The target is a DUF3107 domain-containing protein from Actinomycetota: MAEERVRIELGFAGGQIVGSFVDERSADELESALNSTGAGKPVVVLETEDGPLHVVVAHVAYYKRIVRAGRVGFGSG

The starting design is a 72-residue minibinder: SKVDYSAMFARMSEEELIEFGRELLREVGITAHRILALQNTKDGNAWVMAEAFLPGKPGPTVVTIEFKPKPQ

Co-folded model of the target and the binder:
């Protein structure tokens, strides 16, 4: 059974954008690290289709998880 | 013997990884301003994404360079 993957988008401090399909668990880990600024890991590993992606958290300007059309995103927060 | 970047990355601390990415880019003549991300590929290669100043560009440019394992 294939594990569910989520589409994410990372924006970096220079305006660079990276999109990837990653395991939901590693996406949750990145979100946790971003919310724990100063106390979190400086590098978080995302498990992507192409292999582990080591993201330097301090240089991430924004993060979003891309949800499928047909899901209500605005009412849920 | 050749160097598998996946095994190397697994042994490095976060600070060592960032410095290793700078060293890899320096080998191809790129001085990185910031290391943004590194990725191990399935072939044992490495991708280094960095912000760097390149000749002919007015400002910092994101580069993503793939490095193959070096033969020994």
């Amino acid at each position: 059974m294939a594990e569910e993957r989520v589409r994410i988008e990372l924006g970096f401090a220079g305006g660079q954008i990276v999109g990837s399909f990653v395991d939901e668990r590693s996406a949750d880990e990145l979100e946790s690290a971003l919310n724990s600024t100063g106390a979190g890991k400086p590098v978080v590993v995302l498990e992507t289709e192409d292999g582990p992606l080591h993201v330097v958290v301090a240089h991430v300007a924004y993060y979003k998880r891309i949800v499928r059309a047909g899901r209500v995103g605005f009412g849920s927060g | 013997s050749k160097v598998d970047y996946s095994a190397m990355f697994a042994r490095m601390s976060e600070e060592e990884l960032i410095e290793f990415g700078r060293e890899l880019l320096r080998e191809v003549g790129i001085t990185a301003h910031r290391i943004l991300a590194l990725q191990n590929t399935k072939d044992g290669n490495a991708w280094v994404m960095a912000e760097a100043f390149l000749p002919g560009k007015p400002g910092p440019t994101v580069v993503t360079i793939e490095f193959k394992p070096k033969p020994q």

Binder strand 1 pairs with a target strand, with Leu36, Leu38 and Asn40 making backbone hydrogen bonds to target Val56, His54 and Pro52. On one side, two binder helices cover target Pro42, Val43, His54 and Val56. On the other, the binder's sheet meets target Phe12, Gln16 and Val18. All structures and binding changes here are computed from modelled interfaces, and none is measured. Each mutant is built on and compared with the best design so far, called the reference.

## Mutant 1: T31D

Binder Thr31 lies in a loop with no steady target contact. The T31D mutant is predicted to bind more avidly than the starting design and becomes the reference. Asp31 also stays clear of the target, while binder Glu14 loses contact with target Pro42 and binder Asn40 loses its backbone bond to target Pro52. These contacts do not explain the gain.

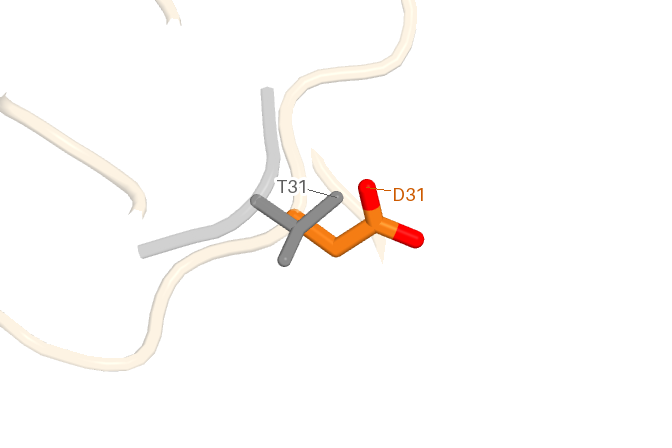
T31D, with the old side chain gray and the new one orange; target residues, blue in the close-ups, are too distant to appear here. Throughout, dashed lines are the polar contacts of just the one model drawn; the text counts only contacts that most of the models share.

## Mutant 2: E51D

Glu51, in binder strand 2, only grazes target Gly14. With E51D, predicted affinity rises, and the mutation is kept. Asp51 has no steady target contact, though binder Gln39 now rests against target Asp50. The shorter side chain may help by drawing an unpaired charge away from the target loop.

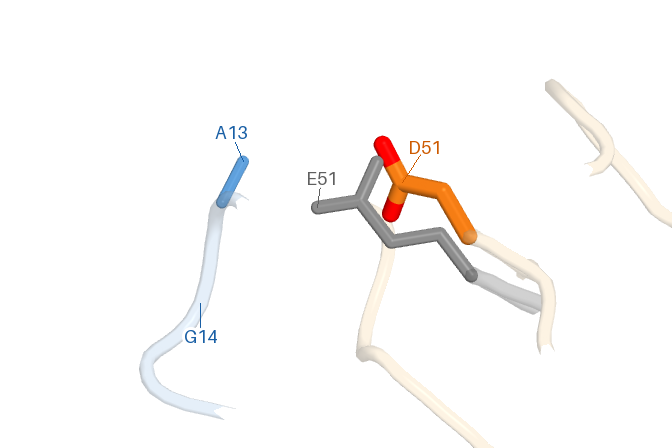
E51D beside target Ala13 and Gly14.

## Mutant 3: E14A/V62P

Glu14 in binder helix 2 touches target Val43, and Val62 in binder strand 3 touches target Gly14 and Gln16. The computed verdict on E14A/V62P is that it stabilizes binding, so both mutations carry forward.

Ala14 contacts target Pro42 and Val43, while Pro62 retains only target Gln16. Binder Ile18 and Asn40 gain packing against target Val56 and Pro52, respectively, and binder Lys42 loses hydrogen bonds to target Glu49 and Asp50. Alanine plausibly suits the nonpolar patch better than glutamate does, but neither mutation can be credited alone.

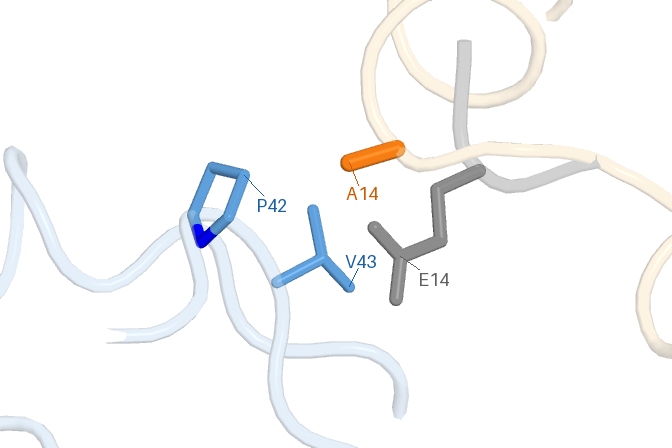
E14A beside target Pro42 and Val43.

## Mutant 4: D31T

D31T restores threonine to the binder loop, where Asp31 has no lasting target contact. In the prediction this looks like a wash, and Asp31 stays. Thr31 likewise finds no partner, although the backbone of binder Val63 gains a hydrogen bond to target Gln16. The earlier advantage of aspartate is not evident in this background.

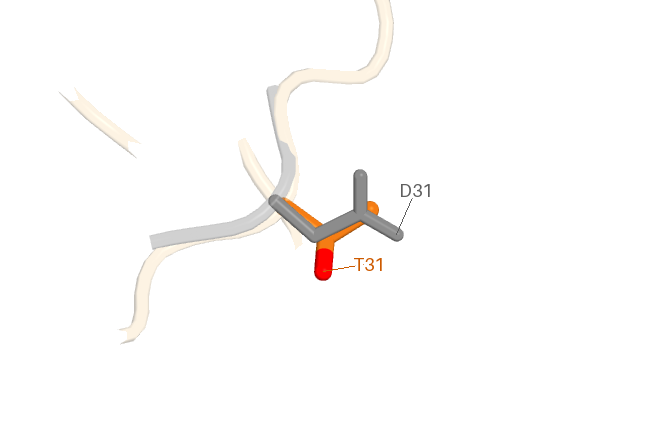
D31T, with no target residue near enough to show.

## Mutant 5: A14L/T64Y

Binder Ala14 sits against target Pro42 and Val43, and Thr64 in binder strand 3 hydrogen-bonds to target Gln16. A14L/T64Y is expected to bind far less avidly than the reference and is set aside.

Leu14 additionally reaches target Val56, which binder Ile18 no longer touches, and binder Leu17 shifts from target His54 to Val43. Tyr64 loses the hydrogen bond and makes no steady contact. Displacement of helix 2 by the larger leucine, the missing polar bond, or both could be responsible.

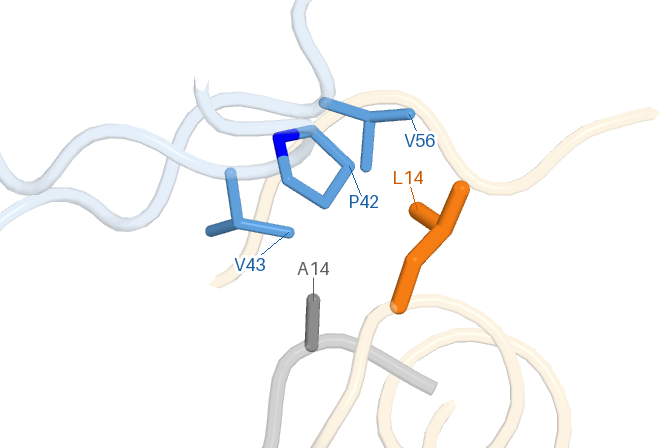
A14L with target Pro42, Val43 and Val56.

## Mutant 6: F9L/N40A

Phe9 in binder helix 1 lies against target His54. Binder Asn40 hydrogen-bonds to that histidine and meets target Pro52 through both packing and a backbone bond. When F9L/N40A is introduced, predicted affinity holds, and the reference is unchanged.

Leu9 still touches the histidine, whereas Ala40 keeps only the backbone bond. Binder Lys42 and Val63 gain hydrogen bonds to target Glu49 and Gln16, respectively. The mutations could each be neutral, or their effects could cancel.

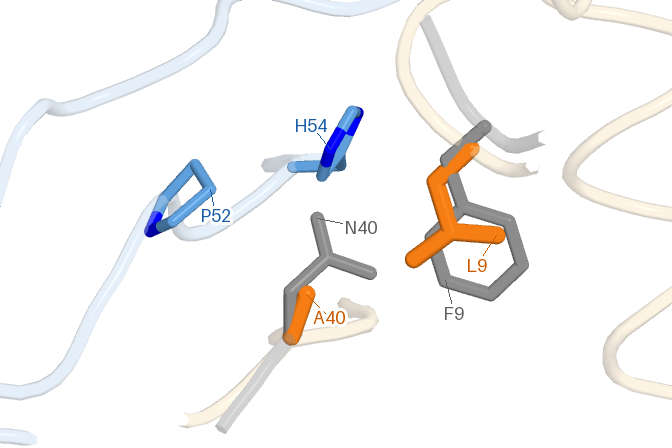
F9L/N40A with target Pro52 and His54.

## Mutant 7: F9L/R11Q

Both mutations fall in binder helix 1, where Phe9 contacts target His54 and Arg11 has no steady target partner. F9L/R11Q is computed to destabilize binding and is dropped. Leu9 keeps the histidine contact and Gln11 makes none, so the contacts offer no clear cause. Leucine may match the histidine ring less well than an aromatic side chain does, but losing the arginine could also matter.

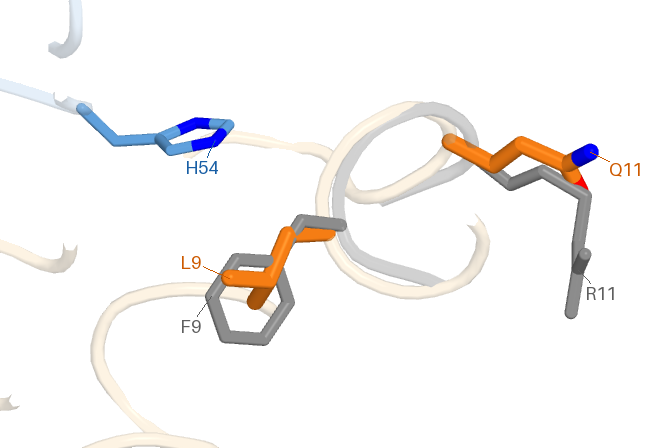
F9L/R11Q with target His54.

## Mutant 8: A10R

Ala10, also in binder helix 1, makes no persistent contact with the target. As modelled, A10R looks neither better nor worse, and it is not retained. Arg10 finds no steady partner in this design, consistent with a flexible side chain left in solvent.

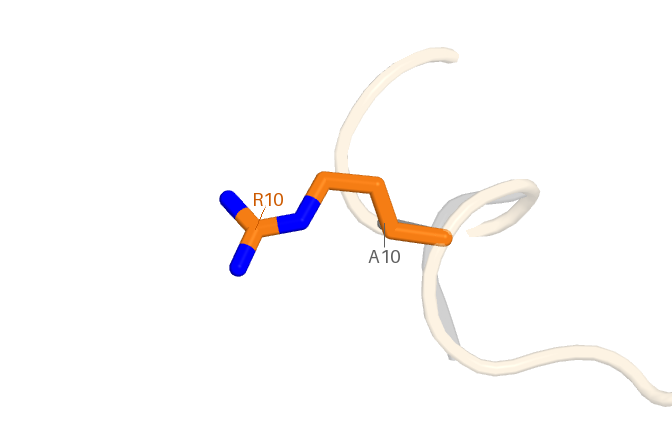
A10R, with no target residue within drawing range.

## Mutant 9: K42I/V63S

Binder loop residue Lys42 brushes target Asp50, and Val63 in binder strand 3 brushes target Gln16. K42I/V63S is predicted to bind less avidly than the reference, which stands. Ile42 makes only marginal contact with target Asp50 and Gly51, and the Ser63 backbone hydrogen-bonds to target Gln16. Removing a positive charge near an acidic loop may be costly, as may giving up a strand-favoring valine.

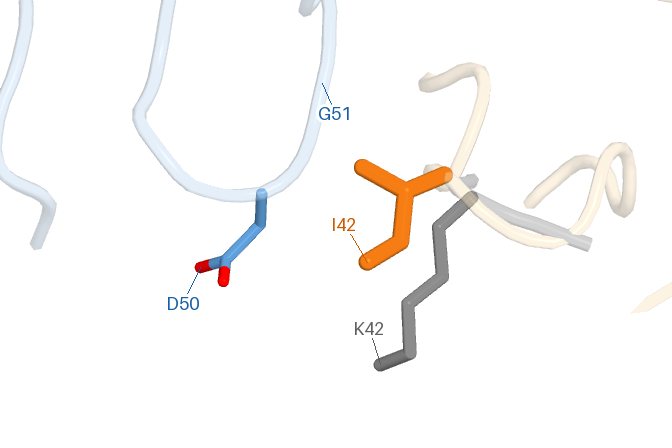
K42I near target Asp50 and Gly51.

## Mutant 10: N40A

N40A alone removes the binder side chain that touches target Pro52 and hydrogen-bonds to target His54. With this mutation, computed affinity rises, and the mutant becomes the reference.

Ala40 preserves the backbone bond to the proline. Nearby, binder Lys42 gains hydrogen bonds to the backbones of target Glu49 and Asp50 and packs against the latter. A smaller residue may let the binder loop settle closer, outweighing the lost side-chain bond. The result also suggests that F9L offsets this benefit in mutant 6.

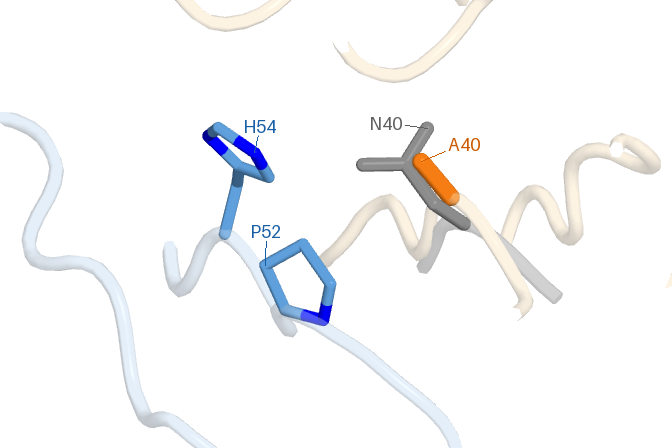
N40A beside target Pro52 and His54.

## Mutant 11: A40W

Binder Ala40 engages the target only through its backbone bond to Pro52. The prediction classes A40W as severely destabilizing for binding, so alanine stays. The mutant cannot be placed on the target with confidence, leaving its contacts unknown. The indole is probably too large for this position, in keeping with the preference for alanine over asparagine.

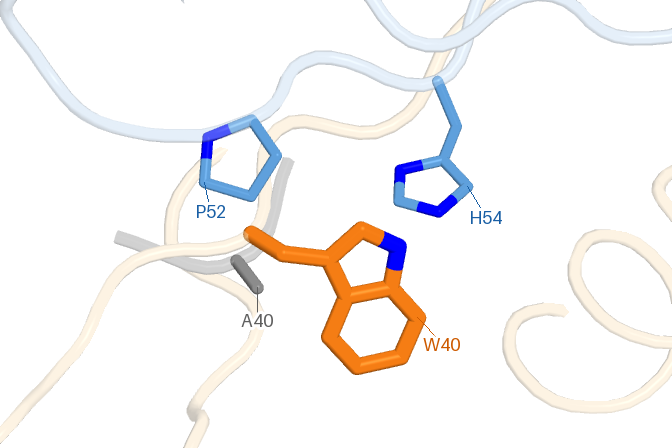
A40W with target Pro52 and His54.

## Mutant 12: L36V

Leu36 in binder strand 1 touches target Phe12, Gln16 and His59 and shares a backbone bond with target Val56. L36V looks like an even trade in predicted binding, and leucine is retained. Val36 keeps all but the glutamine contact, suggesting that a smaller hydrophobic residue is sufficient here.

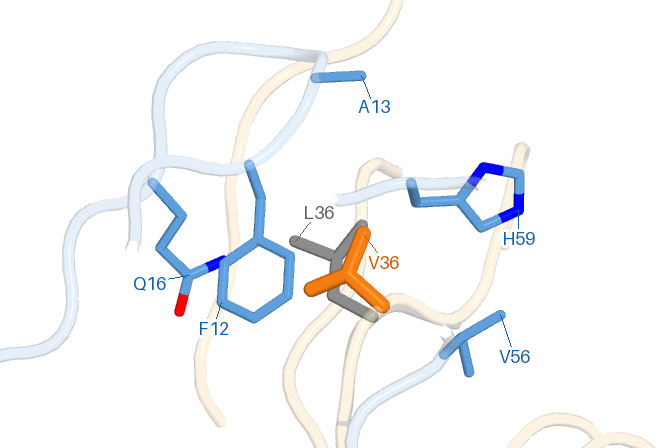
L36V among target Phe12, Ala13, Gln16, Val56 and His59.

## Mutant 13: L17Q

Leu17 in binder helix 2 rests against target Val43 and His54. The L17Q mutant is expected to bind less avidly than the reference and is not kept. Gln17 hydrogen-bonds to the histidine but gives up both packing contacts, and binder Leu36 loses contact with target Gln16. One polar bond apparently does not make up for the lost nonpolar packing.

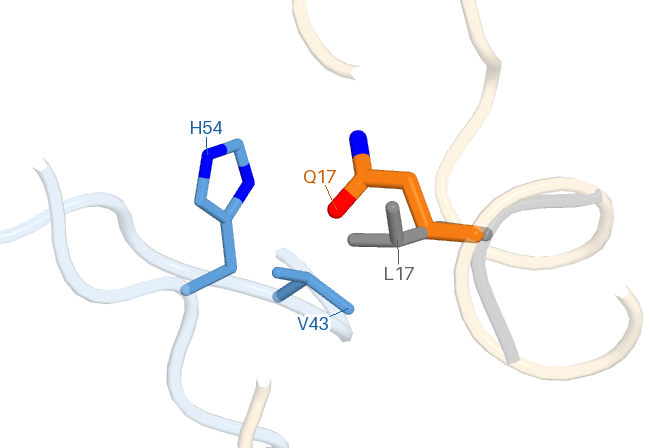
L17Q with target Val43 and His54.

## Mutant 14: I18V/L38S

Ile18 in binder helix 2 contacts target Val56, while Leu38 in binder strand 1 pairs with the backbone of target His54. When I18V/L38S enters the binder, predicted affinity falls, and neither mutation is kept.

Val18 only skims target Val43 and Val56. Ser38 retains its backbone bond, but binder Ala40 loses its own to target Pro52. Binder Arg34 and Leu36 also lose contact with target Ala13 and Gln16, respectively, while binder Ala37 gains target Phe12. Thinner helix packing and looser strand pairing are both plausible causes.

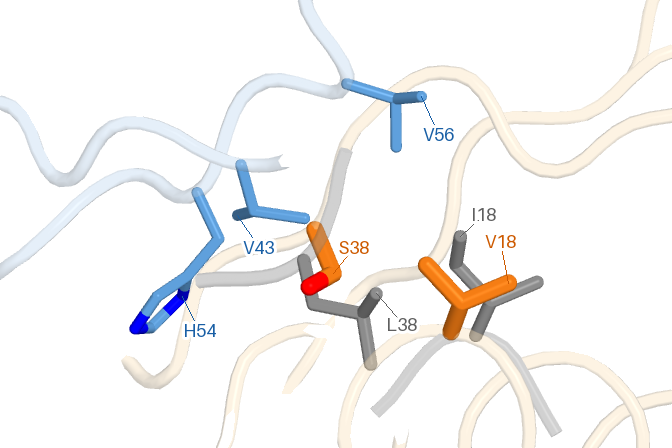
I18V/L38S with target Val43, His54 and Val56.

## Mutant 15: S6D/A10R

In binder helix 1, Ser6 lightly touches target Pro52, and Ala10 now grazes target His54. S6D/A10R is computed to stabilize binding and becomes the reference.

Asp6 remains at the fringe of the proline, while Arg10 packs against it and forms a salt bridge with target Glu47. Binder Leu36 loses contact with target Gln16. The salt bridge is a plausible source of the gain, yet A10R alone is neutral in mutant 8. Asp6, one helical turn away, may orient the arginine or contribute independently, and the intervening N40A may also matter.

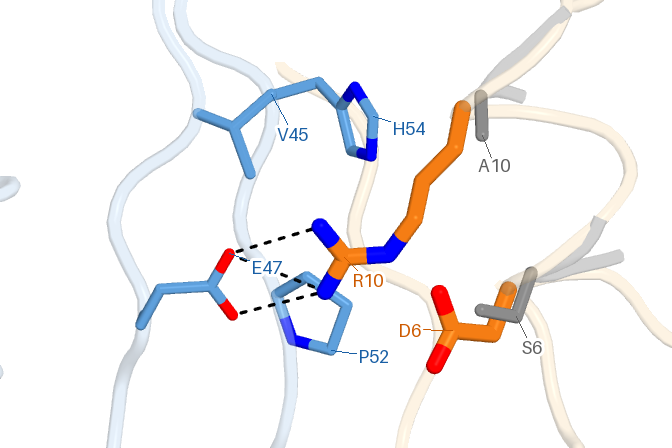
S6D/A10R with target Val45, Glu47, Pro52 and His54.

## Mutant 16: L38Y

Binder Leu38 contacts the target through its backbone bond with His54. In the prediction, L38Y looks like a large step backward, and leucine stays. Tyr38 keeps that bond, but binder Arg10, Leu17 and Ile18 lose their packing against target Pro52, His54 and Val56, respectively, with Leu17 moving to target Val43. The bulky ring probably pushes the helices out of position.

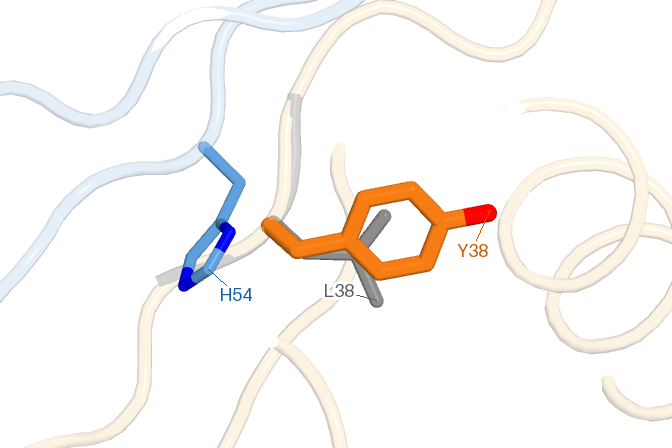
L38Y beside target His54.

## The best design and the target's preferences

Mutant 15 is the best design overall: SKVDYDAMFRRMSAEELIEFGRELLREVGIDAHRILALQATKDGNAWVMADAFLPGKPGPTPVTIEFKPKPQ

It carries S6D/A10R/E14A/T31D/N40A/E51D/V62P and ranks far above the starting design in predicted binding, with a confidently modelled interface.

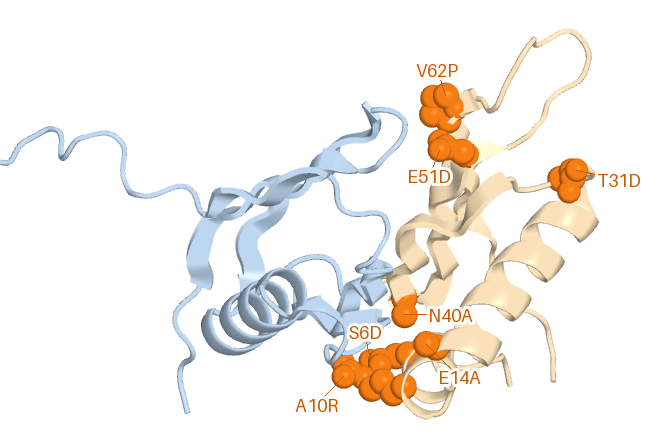
The final complex, with the target pale blue, the binder pale orange and side chains that differ from the start as orange spheres.

The predictions favor a binder strand that pairs with target Val56, His54 and Pro52 through positions 36, 38 and 40. Position 36 accepts leucine or valine. Position 38 favors leucine over tyrosine and possibly serine, which is tested only alongside I18V. Position 40 does best with a small alanine. Around this strand, the best design retains hydrogen bonds from binder Gln39, Lys42 and Thr64 to target Thr48, Asp50 and Gln16, and packs binder Met49 against target Phe12 and Val18, though none of these binder residues is varied alone.

On the binder helices, the predictions favor closely fitting nonpolar residues: Leu17 and probably Phe9 against target His54 and, on the evidence of paired mutations, Ala14 against target Pro42 and Val43 and Ile18 against target Val56. At the edge, binder Arg10 is favored together with Asp6, in a design where it reaches target Glu47. The changes to avoid are large aromatic residues at binder positions 38 and 40, a polar glutamine at 17, and the combined enlargement of 14 and 64.